# Designing a minibinder against a polysaccharide deacetylase family protein

A phenylalanine sits midway along a β-strand of the target, a polysaccharide deacetylase family protein from Pseudomonadota. That strand, a neighbouring helix and nearby loops form the site for a 64-residue minibinder.

Target sequence, possibly a single domain: AWGQYGPRVGVPRILKILEKYSVPATFYVPAVAALLHEDEQRRVIAEGHEIGIHGWIHELNSVLPYEAERDLMLRSAETLEKITGVRPVGL

Starting binder: QNRVILSPDSPSGEVDVLIDGIPMTIVFYPPPGLAVEVDFEKGVLRIAKIDKDNNLTYLDEAKL

Backbone model:
Amino acid sequence: AWGQYGPRVGVPRILKILEKYSVPATFYVPAVAALLHEDEQRRVIAEGHEIGIHGWIHELNSVLPYEAERDLMLRSAETLEKITGVRPVGL
Amino acid sequence: QNRVILSPDSPSGEVDVLIDGIPMTIVFYPPPGLAVEVDFEKGVLRIAKIDKDNNLTYLDEAKL
Repeated sequence: AWGQYGPRVGVPRILKILEKYSVPATFYVPAVAALLHEDEQRRVIAEGHEIGIHGWIHELNSVLPYEAERDLMLRSAETLEKITGVRPVGL
Repeated sequence: QNRVILSPDSPSGEVDVLIDGIPMTIVFYPPPGLAVEVDFEKGVLRIAKIDKDNNLTYLDEAKL
């Protein structure tokens, strides 16, 4: 079972306190979760933080060959860049 | 350890948290004079002032 599909409240809470004290951050998010919550990723970028990707299939313990996993990560980064206007870090 | 403290004088480390059921890794970049504490037992993020002797004065917190 993939990710949380209900309303996201935790990241907005974290963003609020980070803004209050001017603390930048990099949010590394599994690719599937980031794509399911596009408005959240746009907000993270808009508030001056960074987004990274740290796994498309992290929760599945995939046995995919390295090249296939790399290709999925790269495609996810391209998709997130289209969504946010900023290429994710850490790839 | 139930807590990680991140400050400008301590190398930024990756903090692995679960937020609304989604595993995330966050790196915080507190400016000089501030520290970020993540309390894994209570599931909160705290902001603190940190002096040159590494004494913390907590300012605020948010539930993870």

The binder's third strand pairs with target P24, T26 and Y28, while its M24 and I26 rest on that phenylalanine, target F27. All structures and effects here come from computation, not experiment. Each mutant carries replacements in the binder and is compared with the parent sequence, the best design so far.

## 1. F28A

F28A is predicted to impair binding severely. In the binder's third strand, phenylalanine lies against target L18 and A25, whereas alanine only grazes target V23, P24 and A25. The ring probably fills a hydrophobic space between helix and strand.

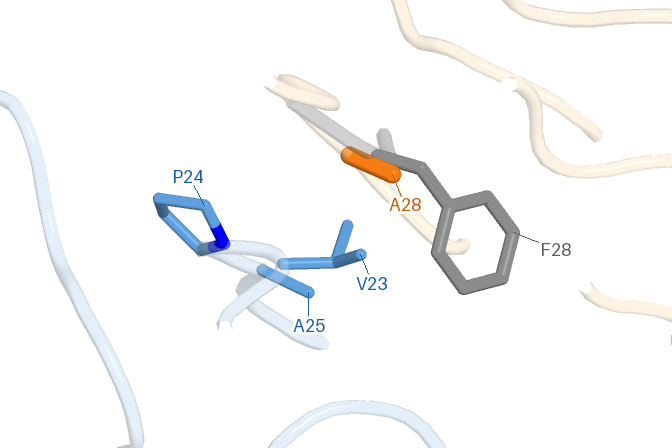
F28A near target V23, P24 and A25, with the old binder laid onto the new pose (old side chain gray, new orange, target blue). Only one of the repeated predictions is pictured each time, with dashes for its possible hydrogen bonds; the text goes by what most predictions agree on, which may be fewer bonds.

## 2. V27Q

Predicted binding is impaired by V27Q. Both residues hydrogen-bond to target T26 through the backbone, but binder I19 and I22 lose contacts. Glutamine favors β-structure less than valine and may support the paired strand less well.

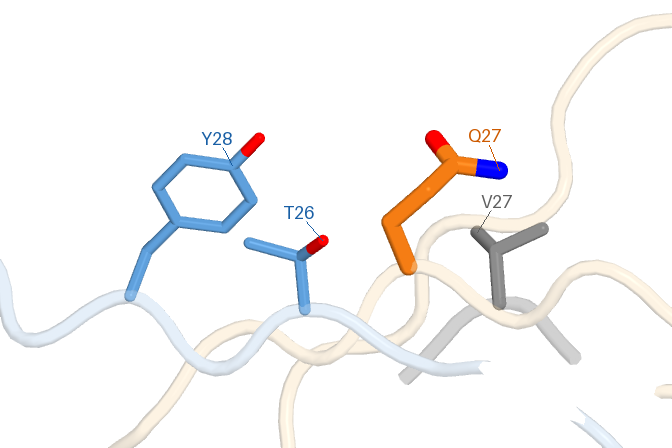
V27Q with target T26 and Y28.

## 3. D20S

D20S is predicted to impair binding. The binder's loop aspartate leans on target R8 and hydrogen-bonds to the backbone of target V9 and G10. Serine keeps only the G10 bond, suggesting that a carboxylate suits this helix start better in this pose.

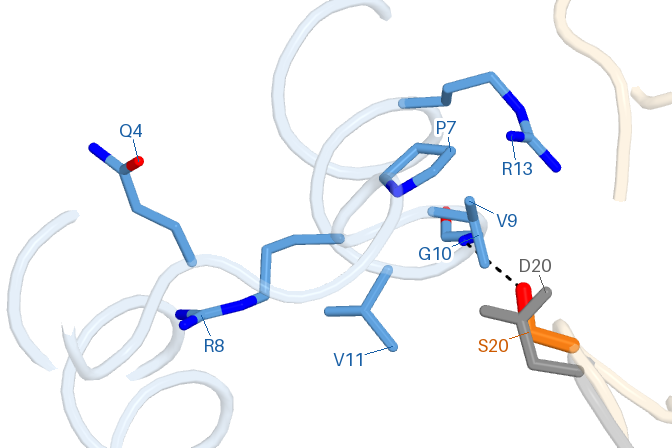
D20S with target R8, V9 and G10.

## 4. I22Q and I26S

Together, I22Q and I26S impair predicted binding greatly, leaving no reliable model of the complex. Both isoleucines belong to the binder's third strand: I22 contacts target Q4, R8, P30 and A33, and I26 covers target F27. Lost hydrophobic packing is a likely cause, but neither replacement can be singled out.

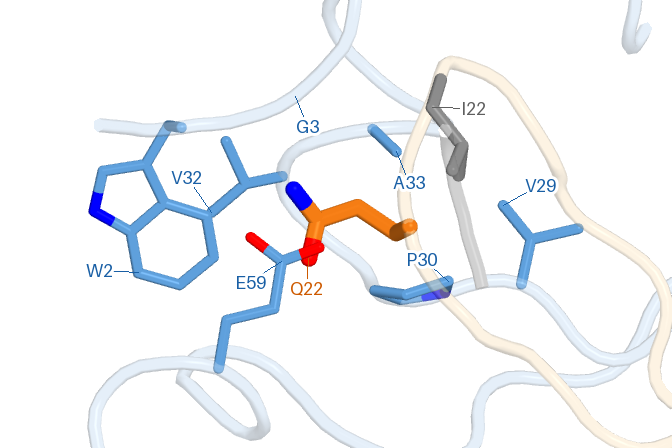
I22Q laid onto the earlier pose, near target P30 and A33.

## 5. Y29D

With Y29D, binding is predicted to be impaired. This binder loop position keeps its backbone bond to target P24 but loses packing on target A25 and a hydrogen bond to target T26. Aspartate may be too short, and its charge may repel nearby target E50.

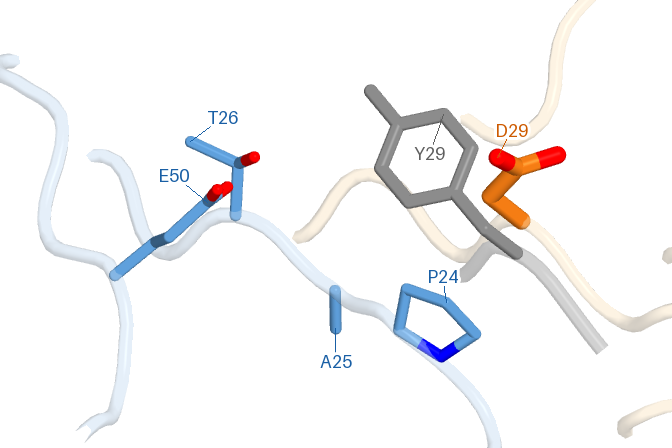
Y29D with target P24, A25, T26 and E50.

## 6. I26F and F28L

The pair I26F and F28L is predicted to impair binding sharply. Binder F26 touches target I14 as well as F27, and binder L28 still reaches target L18 and A25. These contacts do not explain the loss, though a poorer fit at either position could.

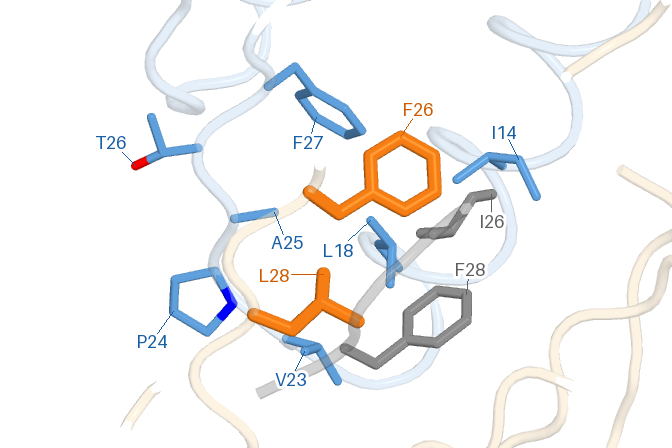
I26F and F28L with target I14, L18, A25 and F27.

## 7. F28R

F28R impairs binding in the prediction. Arginine lies along target V23, P24 and A25 and hydrogen-bonds to the P24 backbone, but gives up target L18. Binder Y29 also loses its backbone bond to target P24. A long, charged side chain seems a poor substitute for the ring.

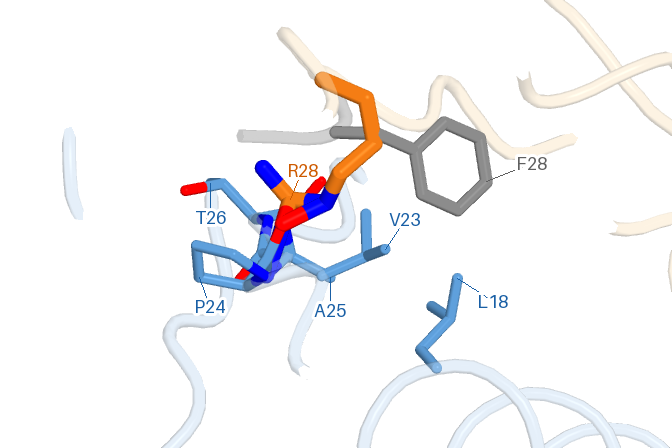
F28R with target L18, V23, P24 and A25.

## 8. L64Q

L64Q is predicted to improve binding and joins the parent sequence. The binder's terminal leucine touches target I14, whereas glutamine contacts target R8 and V9 and hydrogen-bonds to the R8 backbone. The pose also shifts, with binder D20 now bonding to target H37, so the gain may reflect the whole rearrangement.

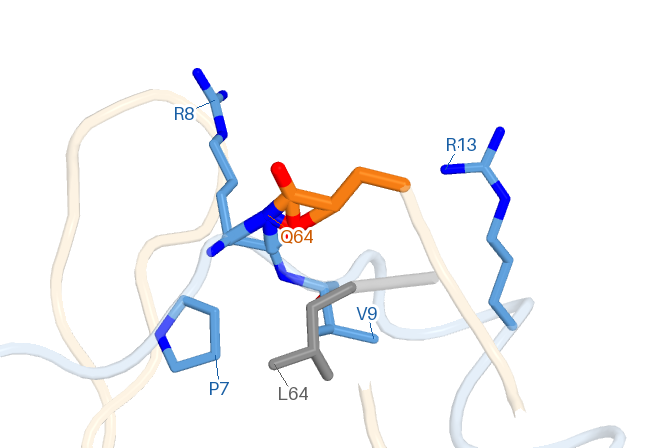
L64Q near target R8 and V9, with the old binder laid onto the new pose.

## 9. Y29R

Y29R leaves predicted binding essentially unchanged and is not kept. Arginine loses tyrosine's packing on target P24, A25 and T26 but retains the hydrogen bonds to P24 and T26. Unlike aspartate, it is long and positive, which may explain its tolerance near target E50.

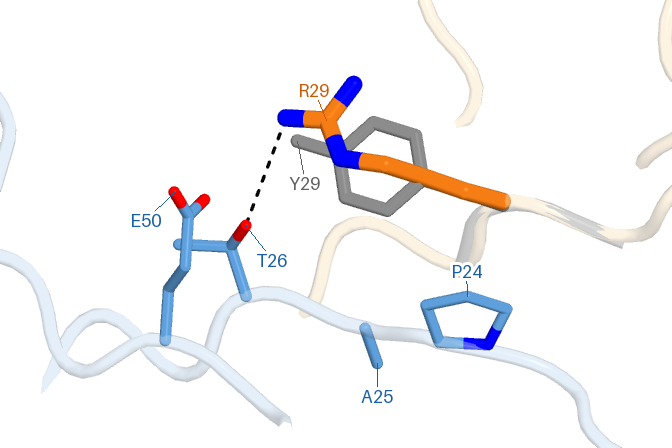
Y29R with target P24, A25, T26 and E50.

## 10. V27A

Predicted binding holds steady with V27A, and the parent sequence stands. Alanine keeps the backbone pairing with target T26 but loses valine's contact with target Y28, which therefore seems dispensable. Since alanine also favors strands less than valine, that preference cannot fully explain the glutamine result on the earlier parent.

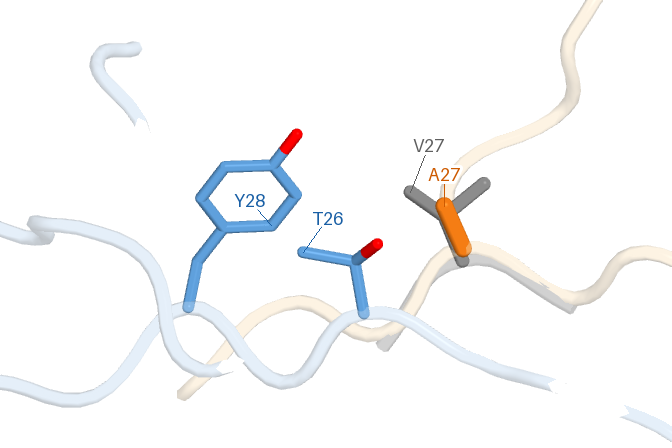
V27A with target T26 and Y28.

## 11. D20A

D20A makes little difference to predicted binding and is set aside. In the shifted pose, aspartate bonds to target H37, while alanine merely brushes target V9 and G10. The contrast with D20S suggests that this aspartate's value depends on the pose.

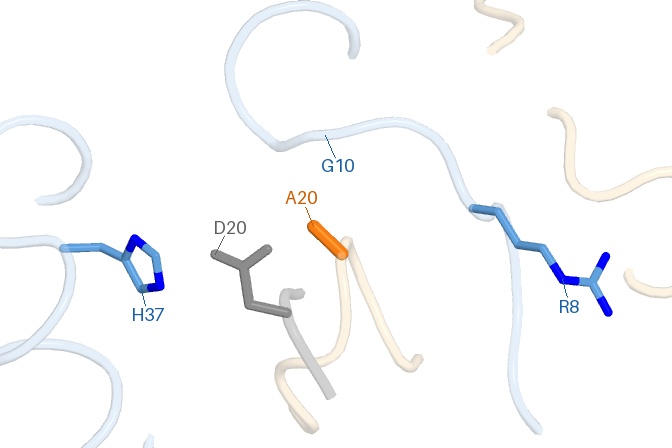
D20A with target R8, G10 and H37.

## 12. Y29R and G43R

Combining Y29R with G43R is predicted to improve binding, and both are carried forward. Binder R29 again bonds to target P24 and T26. In the binder's fifth strand, R43 packs against target P7, which glycine hardly reaches, despite approaching the like charge of target R8. Because Y29R alone is neutral, the gain probably comes from G43R or the combination.

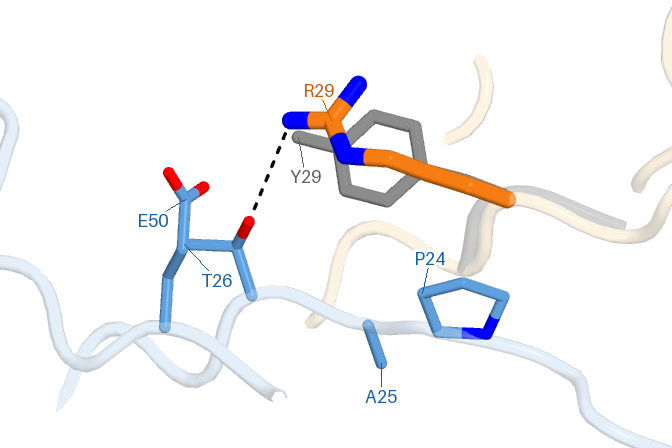
Y29R with target P24, A25, T26 and E50.

## 13. R43Y and A62W

Binding is predicted to be impaired when R43Y accompanies A62W. Binder position 43 trades target P7 for Y5. In the binder's sixth strand, tryptophan adds target V9 and R13 to alanine's contact with I17. Binder F40 loses target Y5 and G6, so the new rings may disturb the fit, though their effects cannot be separated.

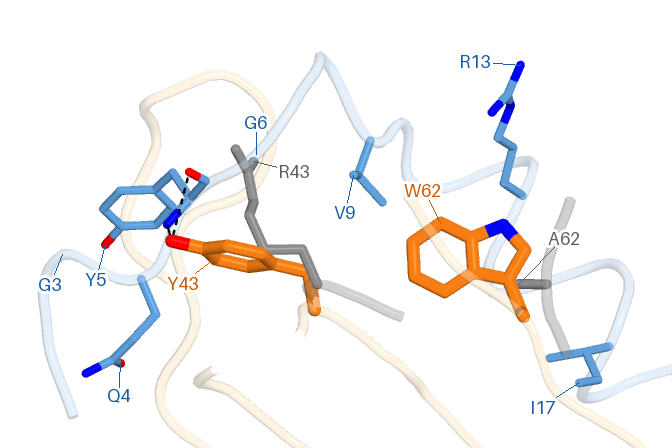
R43Y and A62W with target Y5, V9, R13 and I17.

## 14. F40H

F40H improves predicted binding and enters the parent sequence. The binder's loop phenylalanine rests on target Q4, Y5 and G6, while histidine makes no lasting contact. Elsewhere, binder D20 regains its bonds to the target V9 and G10 backbone, and binder M24 regains target F27. Releasing this loop may let the central interface settle better.

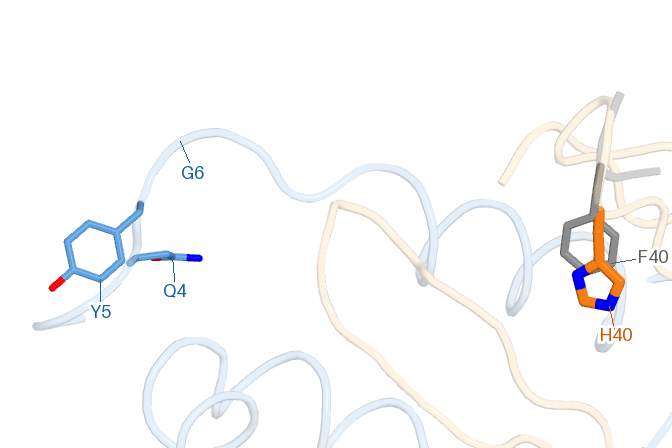
F40H with target Q4, Y5 and G6.

## 15. L45I and E61D

L45I with E61D is predicted to impair binding. In the binder's fifth strand, leucine touches target I14 and I17, but isoleucine reaches only I14. Binder position 61 barely meets the target either way, and binder D20 loses its bonds to target V9 and G10. Altered helix packing is a plausible cause, although neither replacement is tested alone.

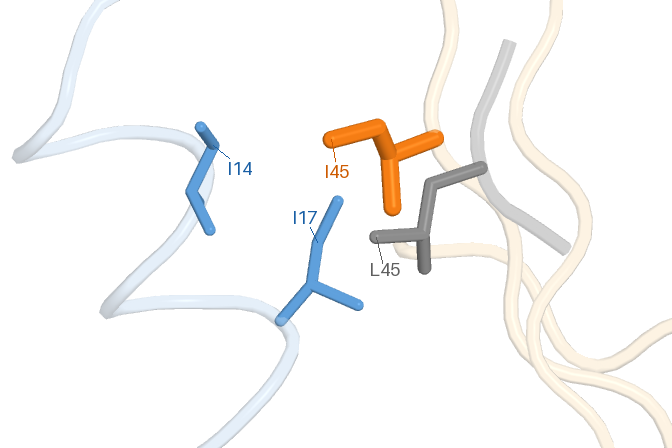
L45I with target I14 and I17.

## 16. V27G

Predicted binding is heavily impaired by V27G, and no dependable pose emerges. Valine pairs with target T26 and touches target Y28. Since alanine is tolerated on an earlier parent, glycine's flexibility probably matters more than the lost packing, loosening the binder's paired strand.

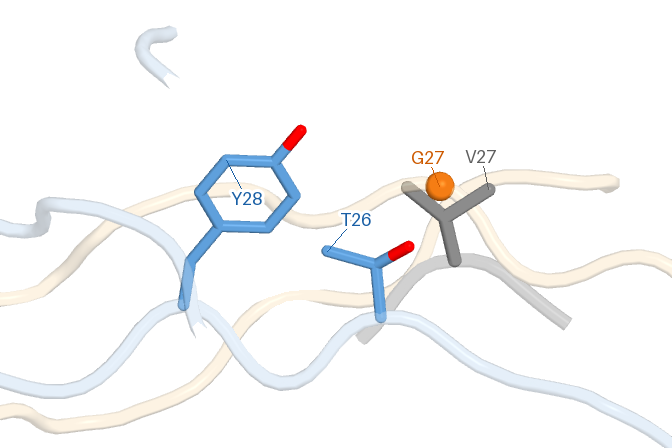
V27G laid onto the earlier pose, with target T26 and Y28.

## 17. P23N

P23N has no appreciable effect on predicted binding and is not adopted. Early in the binder's third strand, both residues contact target H58, so the proline ring appears unnecessary.

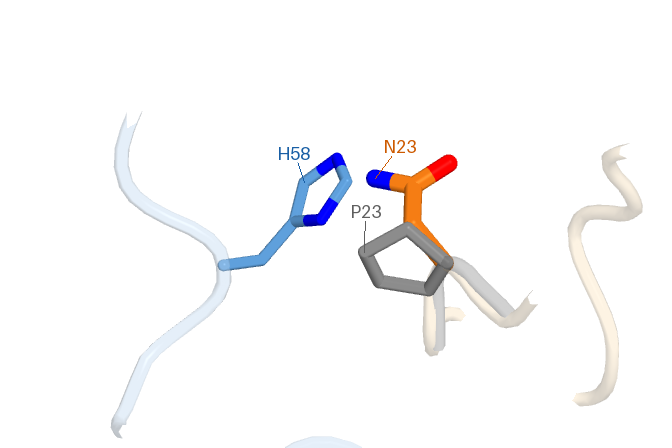
P23N with target H58.

## What the target wants from a binder

The best design is mutant 14, carrying Y29R, F40H, G43R and L64Q. It has a confidently modelled interface and is predicted to bind far better than the start.

Final binder: QNRVILSPDSPSGEVDVLIDGIPMTIVFRPPPGLAVEVDHEKRVLRIAKIDKDNNLTYLDEAKQ

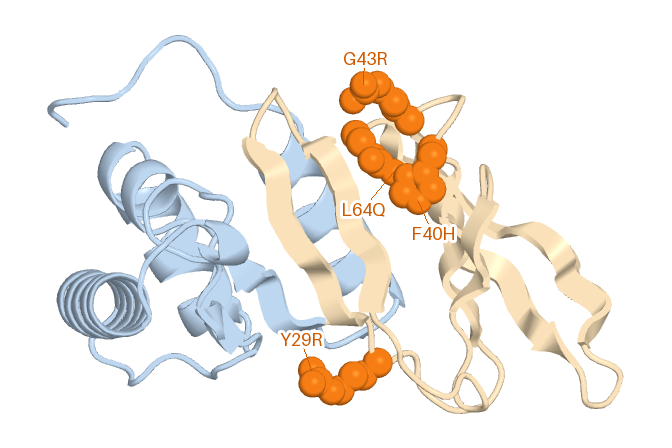
The final complex, with target pale blue, binder pale orange and side chains that differ from the start as orange spheres.

The predictions favor a binder strand that pairs through positions 25, 27 and 29 with target Y28, T26 and P24. Position 27 accepts valine or alanine, and position 29 tyrosine or arginine, which in the final model forms a salt bridge with target E50.

Beside this pairing, the models favor hydrophobic side chains, most clearly binder F28 against target L18 and A25. Binder M24 and I26 cover target F27, I22 meets target R8 and A33, and I19, L45 and I47 line the target helix. Binder D20 bonds to the start of that helix, and D60 to target K20 and Y21, though not all these positions are tested individually.

At the binder's periphery, the predictions favor glutamine at 64, histidine at 40 and probably arginine at 43, even though none keeps a steady target contact in the final model. They argue against small or charged residues at 28, glycine or glutamine at 27, aspartate at 29, serine at 20 in the starting pose, and making both 22 and 26 polar.